Student: The site on this target, 1,5-anhydro-D-fructose reductase, features a tryptophan on a short helix, offering a broad aromatic face. Our binder is an 80-residue minibinder.

Target sequence: MGEPHAIGIIGLGVISAQYLETLGSHPAVRIAATADLDSERARAVADRYPGCRALSVDELVGDSAVQTVLNLTIPSAHADVALRALAAGRDVFGEKPLAATWEDATAVMARAGDSWVGCAPDTVLGTGVQTARAAVDAGAIGRPLSAVATWVSSGHEAWHPNPDFYYREGGGPLLDMGPYYLTTLFHLLGPVARVTGASSRPRSTRTIASGPRAGEEIPVEIDTHVTGILEHVGGAVSTVTFSFDAITTQAAPIEVHGESGTLVVPDPNLFEGVVHVRRERGGDAEPVADRAGYENAGRGIGILDRIATGSGAPTDGAIALHVLEVMTALGTSARDGVRVELTTRPDRPSVVPFTPESVWRSA

Starting binder: MRYRLFFFRNYSEEALEILDEFLEKLKEIKKKFKEKGRNDFSEAIEVLHESLKLVKKLGDPDAEDLEEDIYEEFELTFFR

Computed backbone of the complex, before any changes:
């Protein structure tokens, strides 16, 4: 425990900047190696960190100095990179989804052995979601009975200069945004037993709004509105909607209705936000002071949590596997018109203790 | 030191002014999302498009790099 934990990073796209902001100057961590298909990008990032080497994926995974592989590749490469790291005896922390397919995700988890597999979203470790969890556990709304989760937008073509990926197989609002919402519902209400889903694709094309390709139409190859019912093992029932087919909404991100009140969870794609509780019919919503989770956290906090606690339970790959099963089941249910029984039943981790920024940045 | 998307940029004062104003507006919108939940992205998209118009009018050698940085920061702020 005297030496910094050595991380090798594979994939240096846009999201890597947020991980490096959290990890790159943290005293418990050393950025030991980088790899990217663009070797100049790997070198440029490596040059910022003492002793860091730009390596191939095989060299990085095989480097006995690397303890954790941070897998920030595209989803289609998630499983291959994870399996290589696990075969070399490394821990792995990856971006959502755990893998591109259910089959690949189960293969990753089967090969973990004594290694740890963690997976984003690590926003779940923030004060927003964890304070909501702590409040529910403390009985702020009584026993939770139901929840409604809503994420909608007008589509990524409204802002992204190259939105094509979001409208091909592997894209869509469910796979893109579902992990944040479904992981949060899992932490609040426990595992999902059964899923019923429906979906639609109202438009065959979309028009890019800005950038060099503005005005260009692109084909839509996936359903852009997905909704469903989640029956939790503990008896609560959630409804969810993920959509690129709405300009706006009046819905909260997540509402949880209990025996004695309603709790509103802030945006689960943020580390922080205000939890509100309403206990009286016609009364005002009251804010809940932060009481759990990592204060002012950023992406990469899941790795720091693993290092500090020796556990990593809140971002354990078993949760990511379950979330992928829910998303897969929503798709299957919508396509086949059937209620789908799920097979995974991970336990909910303990509430993450409130951890001030001054503590976790120096620990 | 944090790795930034605009690392290795040597922007003019005018380019930096556009970027700073864009980042400040994104920060204000993100604060609203933290306080009230995410209602819609219309305000954020409008800020993005207005900033891109300013970049286009800039017309200096920095414009292409600044456009890239603005898109990437927008994505990181609201979708990543």
């Amino acid at each position: 425990m005297g030496e910094p934990h050595a991380i090798g990073i594979i994939g240096l796209g846009v999201i890597s900047a947020q991980y490096l902001e959290t990890l790159g100057s943290h005293p418990a961590v050393r950025i030991a190696a980088t790899a990217d298909l663009d070797s100049e990008r790997a070198r440029a990032v490596a040059d910022r960190y003492p002793g860091c080497r730009a390596l191939s994926v095989d060299e990085l995974v095989g480097d006995s100095a690397v303890q954790t592989v941070l897998n920030l590749t595209i989803p289609s490469a998630h499983a291959d990179v994870a399996l290589r790291a696990l075969a070399a005896g490394r821990d792995v922390f990856g971006e959502k989804p755990l893998a591109a397919t259910w089959e690949d995700a189960t293969a990753v988890m089967a090969r973990a052995g004594d290694s740890w597999v963690g997976c984003a979203p690590d926003t779940v470790l923030g004060t927003g979601v964890q304070t909501a969890r702590a409040a529910v556990d403390a009985g702020a709304i009584g026993r939770p009975l139901s929840a409604v989760a809503t994420w909608v937008s007008s589509g990524h073509e409204a802002w992204h200069p190259n939105p094509d990926f979001y409208y091909r197989e592997g894209g869509g609002p469910l796979l893109d945004m579902g992990p944040y919402y479904l992981t949060t519902l899992f932490h609040l209400l426990g595992p999902v037993a059964r899923v019923t889903g429906a979906s639609s694709r109202p438009r065959s094309t979309r028009t890019i709004a800005s950038g060099p390709r503005a005005g260009e139409e692109i084909p839509v190859e996936i359903d852009t509105h997905v909704t469903g019912i989640l029956e939790h093992v503990g008896g609560a029932v959630s409804t969810v909607t993920f959509s690129f087919d709405a300009i706006t909404t009046q819905a909260a991100p997540i509402e949880v209705h209990g025996e004695s009140g309603t709790l509103v969870v802030p945006d689960p794609n943020l580390f922080e936000g205000v939890v509100h509780v309403r206990r009286e019919r016609g009364g005002d919503a009251e804010p809940v002071a932060d009481r759990a989770g990592y204060e002012n956290a950023g992406r990469g906090i899941g790795i720091l949590d693993r290092i500090a606690t020796g556990s990593g339970a809140p971002t354990d790959g078993a949760i990511a596997l379950h979330v992928l099963e829910v998303m897969t089941a929503l798709g299957t249910s919508a396509r086949d018109g059937v209620r789908v029984e799920l097979t995974t039943r991970p336990d909910r981790p303990s509430v993450v203790p409130f951890t001030p920024e001054s503590v976790w940045r120096s620990a | 030191m944090r790795y930034r998307l605009f690392f290795f940029r040597n922007y003019s004062e005018e380019a930096l002014e556009i970027l700073d104003e864009f980042l400040e507006k994104l920060k204000e919108i993100k604060k609203k999302f933290k306080e009230k939940g995410r209602n819609d992205f219309s305000e954020a998209i409008e800020v993005l498009h207005e900033s891109l118009k300013l970049v286009k009018k800039l017309g200096d050698p920095d414009a292409e790099d600044l456009e890239e940085d603005i898109y990437e920061e927008f994505e990181l702020t609201f979708f990543r």

Tutor: All structures and effects here are computed rather than measured, each effect reflecting how a predicted interface is rated. Every candidate is compared with the parent sequence, the best binder so far.

Student: For the binder's Leu48→Ala/Thr77→Ile, which way does predicted binding move?

Tutor: Sharply downward. Leu48, in the second helix, rests on that tryptophan, target Trp159, and alanine is too short to keep the contact. Position 77 loses a faint touch on target Leu270. Uncovering the ring plausibly hurts, though the substitutions aren't separated.

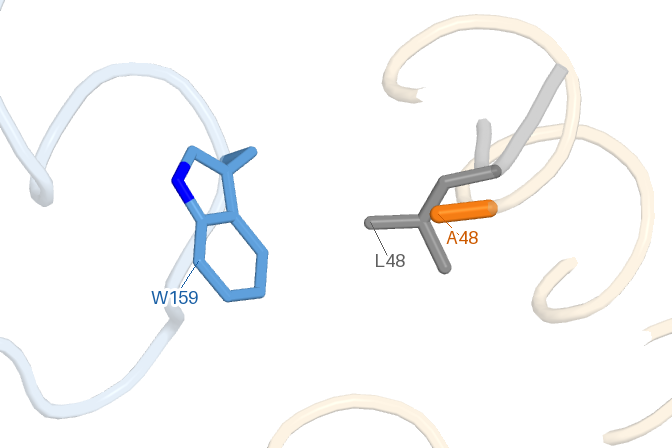
Leu48→Ala beside target Trp159, with the old side chain gray, the new one orange and target residues blue. Dashes in these pictures mark polar contacts in a single prediction; only those that persist from model to model count as bonds in the text.

Student: Does Glu35→Ile/Leu48→Val leave predicted affinity intact?

Tutor: No, it drops steeply. Valine also misses target Trp159, suggesting that position 48 needs reach as well as hydrophobicity. In the first helix, position 35 stops grazing target Val274 and His276, and neighboring Lys34 loses its salt bridge to target Glu272.

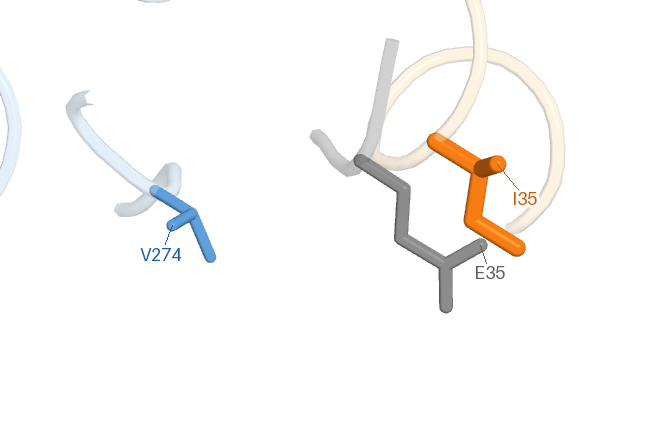
Glu35→Ile near target Val274.

Student: Does Glu35→Arg/Phe41→Met cost us anything in the model?

Tutor: Yes, binding is lost. The binder's loop residue Phe41 lies against target Trp151 and Ser153, while flexible methionine finds no lasting contact. A flat ring may fit better there. Arg35 only brushes target His276.

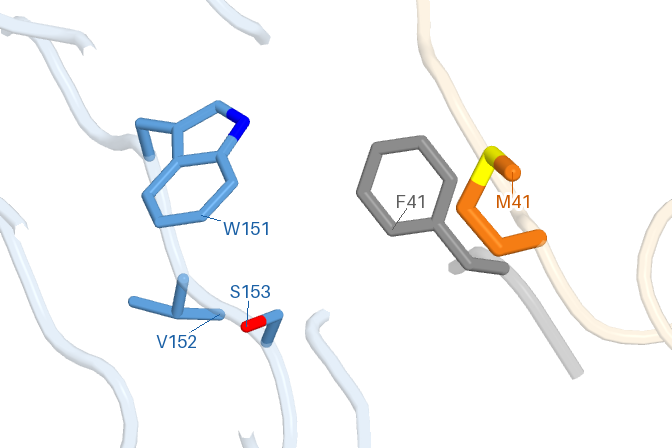
Phe41→Met with target Trp151, Val152 and Ser153.

Student: Is Glu75→Pro/Phe78→His predicted to outperform the parent sequence?

Tutor: No, it underperforms badly, with no reliable placement on the target. In the parent's third helix, Glu75 leans on target Trp159 and hydrogen-bonds to target Tyr166, while Phe78 skims target Asn269. Proline cannot make that bond and may distort the helix.

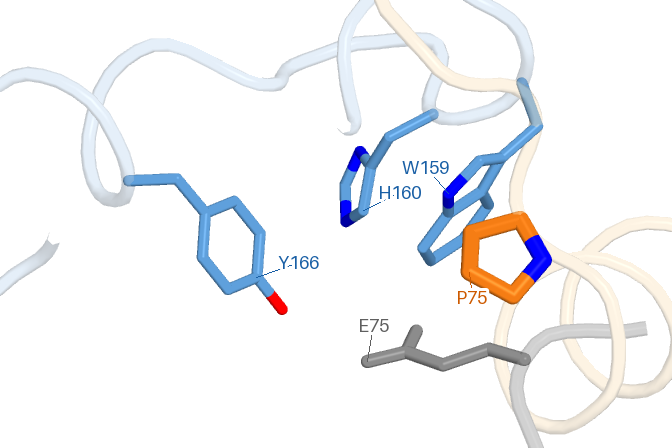
Glu75→Pro overlaid on the parent's pose, with target Trp159, His160 and Tyr166.

Student: Is predicted binding lower or higher after Tyr3→Asn/Phe7→Leu?

Tutor: Essentially the same. Both sit in the binder's N-terminal loop. Position 3 has no stable contact either way, and leucine gives up Phe7's packing on target Arg48, which appears dispensable. The parent sequence stays.

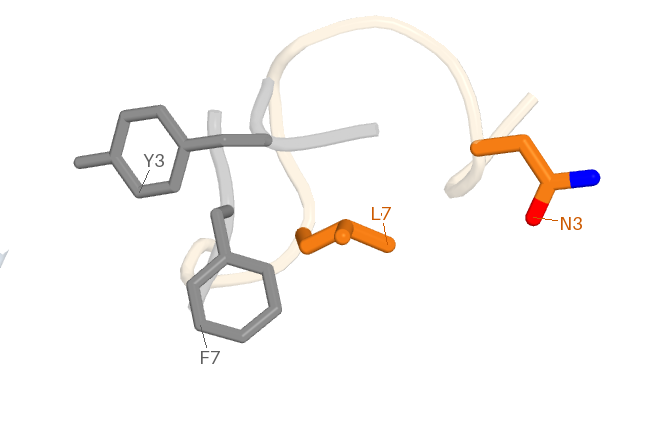
Tyr3→Asn/Phe7→Leu, with the parent overlaid on the new pose and no target residue close enough to draw.

Student: What direction does the model give for Leu5→Val/Phe41→Leu?

Tutor: Far downward, leaving the binder's position uncertain. Leu5 hardly meets target Ala17 in the parent, so I suspect the loss of Phe41's ring against target Trp151. Hydrophobicity alone may not suffice there.

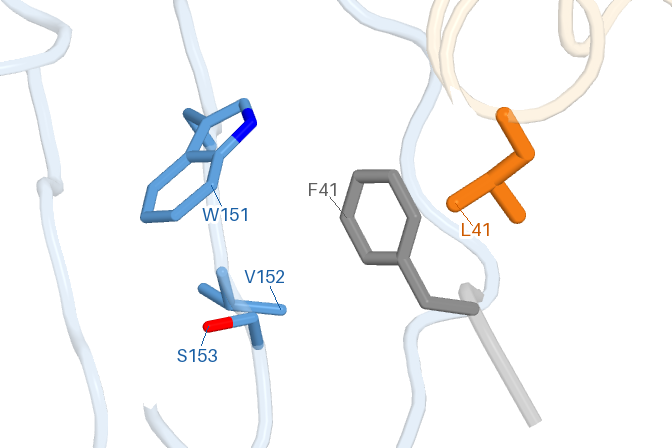
Phe41→Leu overlaid on the parent's pose, with target Trp151, Val152 and Ser153.

Student: Does computed affinity survive Arg2→Leu/Phe74→Ser intact?

Tutor: No, it falls heavily, and no dependable pose emerges. Arg2 has no regular partner, but Phe74, in the third helix, packs against target Trp159. Small, polar serine probably cannot replace that aromatic surface.

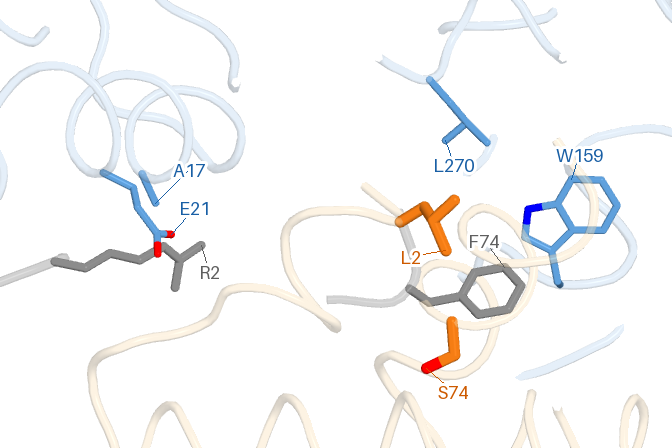
Phe74→Ser and Arg2→Leu with target Ala17, Glu21, Trp159 and Leu270.

Student: Is there a predicted cost to Tyr3→Leu/Phe33→Val?

Tutor: No cost; binding holds. Leu3 now nestles against target Leu20, Arg48 and Tyr49, and Val33, in the first helix, firms up a marginal contact with target Leu270. The added packing brings no clear gain, so we keep the parent sequence.

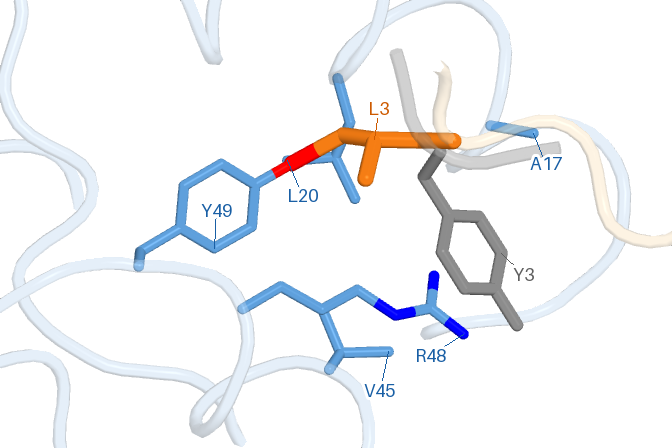
Tyr3→Leu with target Ala17, Leu20, Val45, Arg48 and Tyr49.

Student: Would it be correct to expect Asn39→Thr/Phe74→Asn to beat the parent sequence?

Tutor: Incorrect; it is predicted to do far worse, without a trustworthy pose. The loop residue Asn39 only grazes target Thr249 in the parent. Phe74 again becomes polar, strengthening the inference that target Trp159 favors a large nonpolar neighbor.

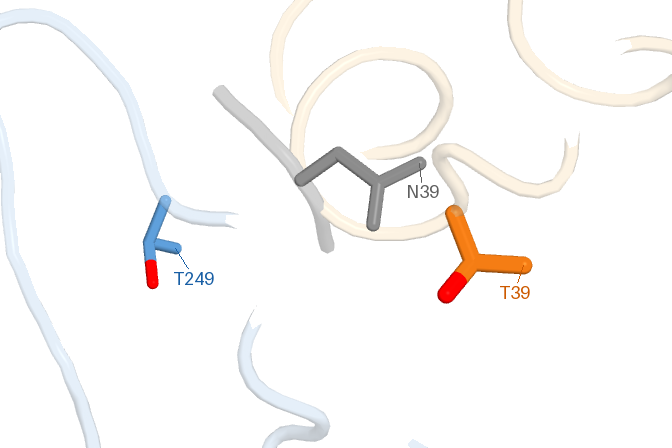
Asn39→Thr overlaid on the parent's pose, beside target Thr249.

Student: With Arg38→Ile/Ile45→Ser, is modelled binding lower or higher?

Tutor: Lower. Loop position 38 stays loosely against target Thr249 and Ala251. In the second helix, serine loses Ile45's light touches on target Ser154, Ala158 and Trp159. Such faint contacts don't fully explain the decline.

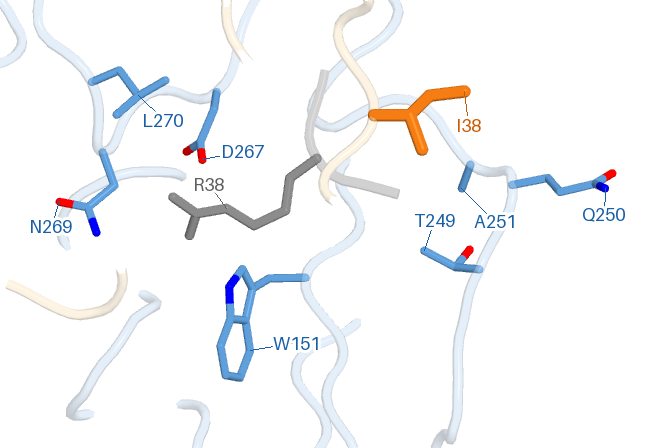
Arg38→Ile with target residues including Thr249, Gln250, Ala251 and Asp267.

Student: Which way does Glu75→Asp/Phe79→Leu shift the prediction?

Tutor: Steeply downward, and the model cannot place the binder with confidence. The parent's Phe79, in the third helix, sits among target Trp151, His156 and Trp159, an aromatic pocket that leucine may fill poorly. Aspartate keeps Glu75's charge but may fall short of target Tyr166. Either could be responsible.

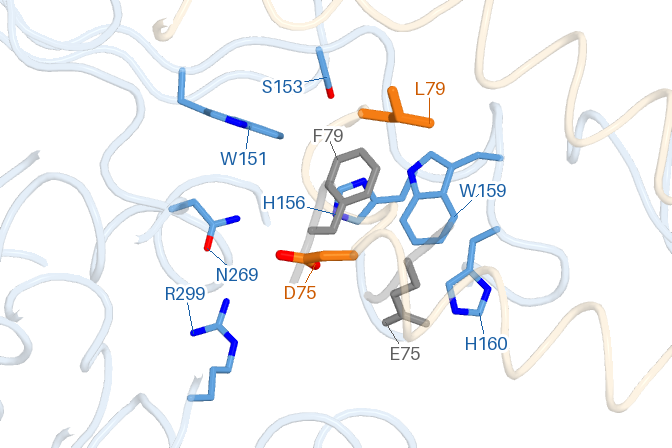
Phe79→Leu and Glu75→Asp overlaid on the parent's pose, with target residues including Trp151, His156 and Trp159.

Student: Is predicted affinity preserved with Asp40→Ser/Tyr71→Thr?

Tutor: No, it drops a long way. Serine loses the hydrogen bond from loop residue Asp40 to target Thr248. In the third helix, Thr71 packs on target His160 and Pro161 but lacks tyrosine's hydrogen bonds to target Ser210 and the Gly211 backbone. Both replacements may be too short, and binder Phe41 also slips off target Trp151.

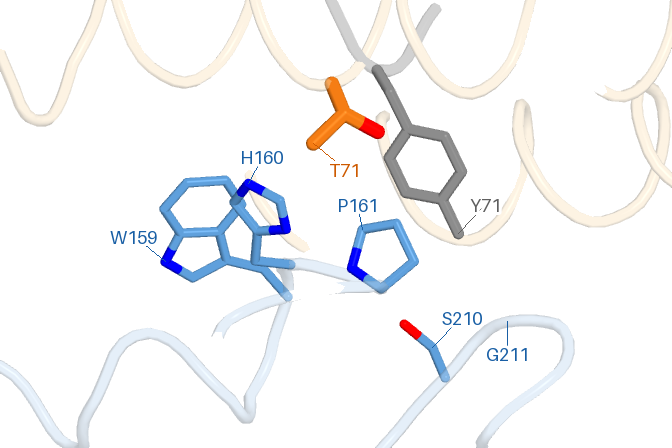
Tyr71→Thr with target Trp159, His160, Pro161, Ser210 and Gly211.

Student: Does Phe7→Tyr/Lys34→Gln cost any predicted binding?

Tutor: No, it gains, and this candidate becomes the parent sequence. Gln34 gives up lysine's salt bridge to target Glu272, but keeps its packing on target Glu272 and Gly273 and its backbone hydrogen bond to target Val274. It also reaches target Leu270, so fit may matter more than charge here. Tyr7 loses the contact with target Arg48, and neither substitution can take sole credit.

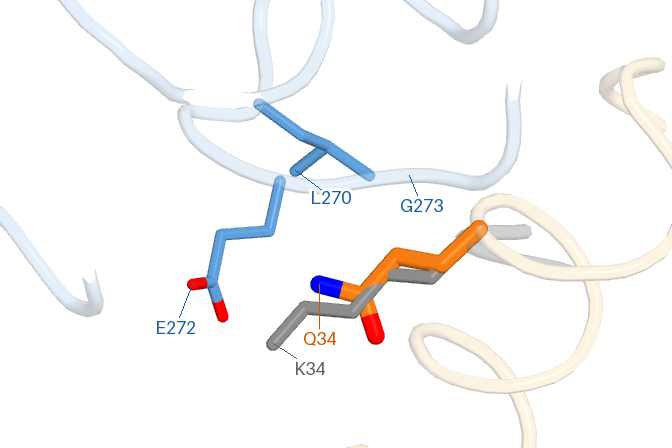
Lys34→Gln with target Leu270, Glu272 and Gly273.

Student: Does Glu35→Asp/Glu72→Pro outperform this parent in the model?

Tutor: No, it underperforms by a wide margin. Asp35 remains peripheral, and Pro72 still packs on target Val14 as glutamate does. However, binder Tyr71 loses its hydrogen bond to target Gly211, and binder Leu76 its backbone bond to target Gln18. Proline, lacking an amide hydrogen, may disturb the third helix.

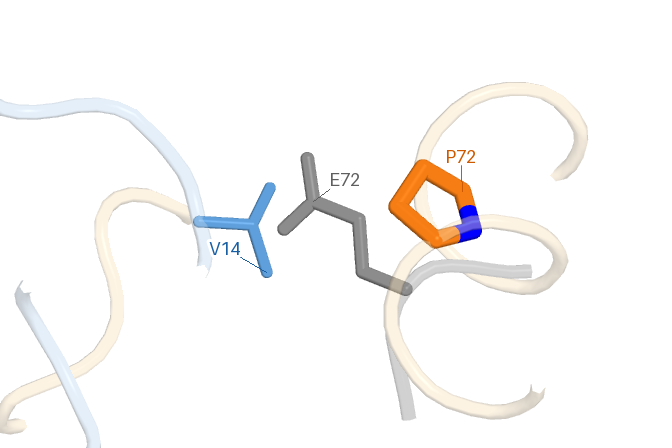
Glu72→Pro beside target Val14.

Student: Is expected binding lower or higher after Phe41→Gln/Ile45→Met?

Tutor: Lower. Gln41 hydrogen-bonds to the target Val152 backbone but abandons the packing on target Trp151 and Ser153. Position 45 trades target Ala158 for Trp159. The new contacts apparently don't compensate for the missing ring.

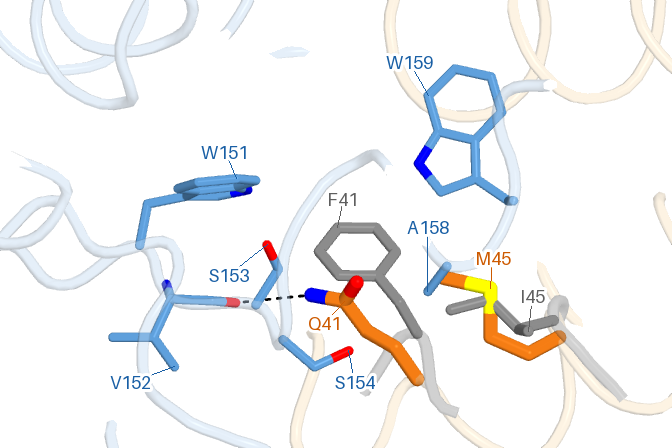
Phe41→Gln/Ile45→Met with target residues including Trp151, Val152, Ser153, Ala158 and Trp159.

Student: For Arg4→Glu/Ser42→Asn, what is the predicted direction?

Tutor: Upward, so both are carried forward. In the N-terminal loop, Arg4 forms a salt bridge with target Glu21. Glu4 pairs with target Arg48 instead, packs on target Ala17, Leu20 and Glu21, and hydrogen-bonds to Glu21 through its own backbone, despite their like charges. Binder Tyr7 returns to target Arg48, while Asn42 goes from no steady contact to brushing target Ile247. A better-seated loop is a plausible explanation, though Glu4 isn't tested alone.

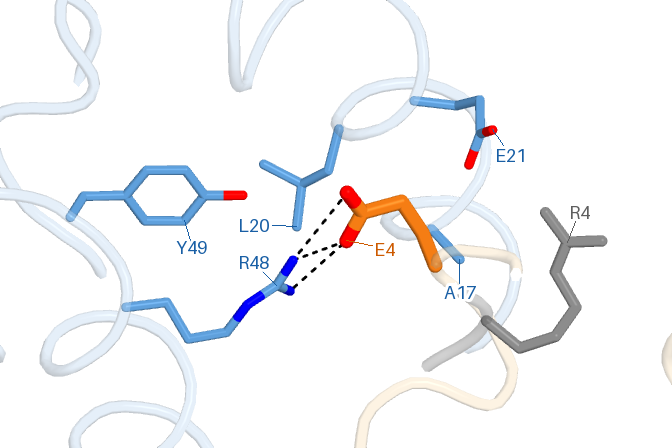
Arg4→Glu with target Ala17, Leu20, Glu21, Arg48 and Tyr49.

Student: Which design comes out best overall?

Tutor: That candidate, carrying Arg4→Glu/Phe7→Tyr/Lys34→Gln/Ser42→Asn. It is predicted to bind better than the starting design, and its interface is modelled with confidence.

Final binder: MRYELFYFRNYSEEALEILDEFLEKLKEIKKKFQEKGRNDFNEAIEVLHESLKLVKKLGDPDAEDLEEDIYEEFELTFFR

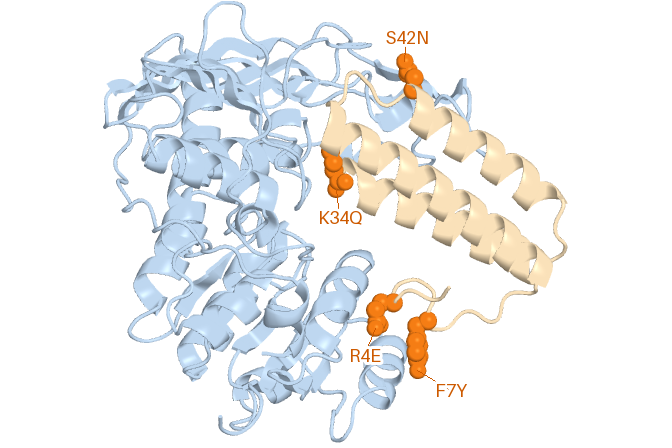
The final complex, with the target pale blue, the binder pale orange and side chains that differ from the start as orange spheres.

Student: What does this target want from a binder?

Tutor: The predictions favor large nonpolar side chains around its tryptophans: binder Leu48 and Phe74 on target Trp159, Phe41 on target Trp151, and Phe79 touching both. Binder Ile45 adds packing on target Trp159, as does Glu75, which is long enough to hydrogen-bond to target Tyr166.

Around that core, they favor keeping binder Asp40 bonded to target Thr248 and Tyr71 against target Pro161. The improved candidates bring a neutral Gln34 beside the target's Glu272 loop and an acidic Glu4 near target Arg48, while binder positions 3, 7 and 33 appear tolerant.

Since the substitutions come in pairs, each preference is an inference. Still, the predictions argue against shortening Leu48, replacing the rings at binder positions 41, 74 and 79, or putting proline in the third helix.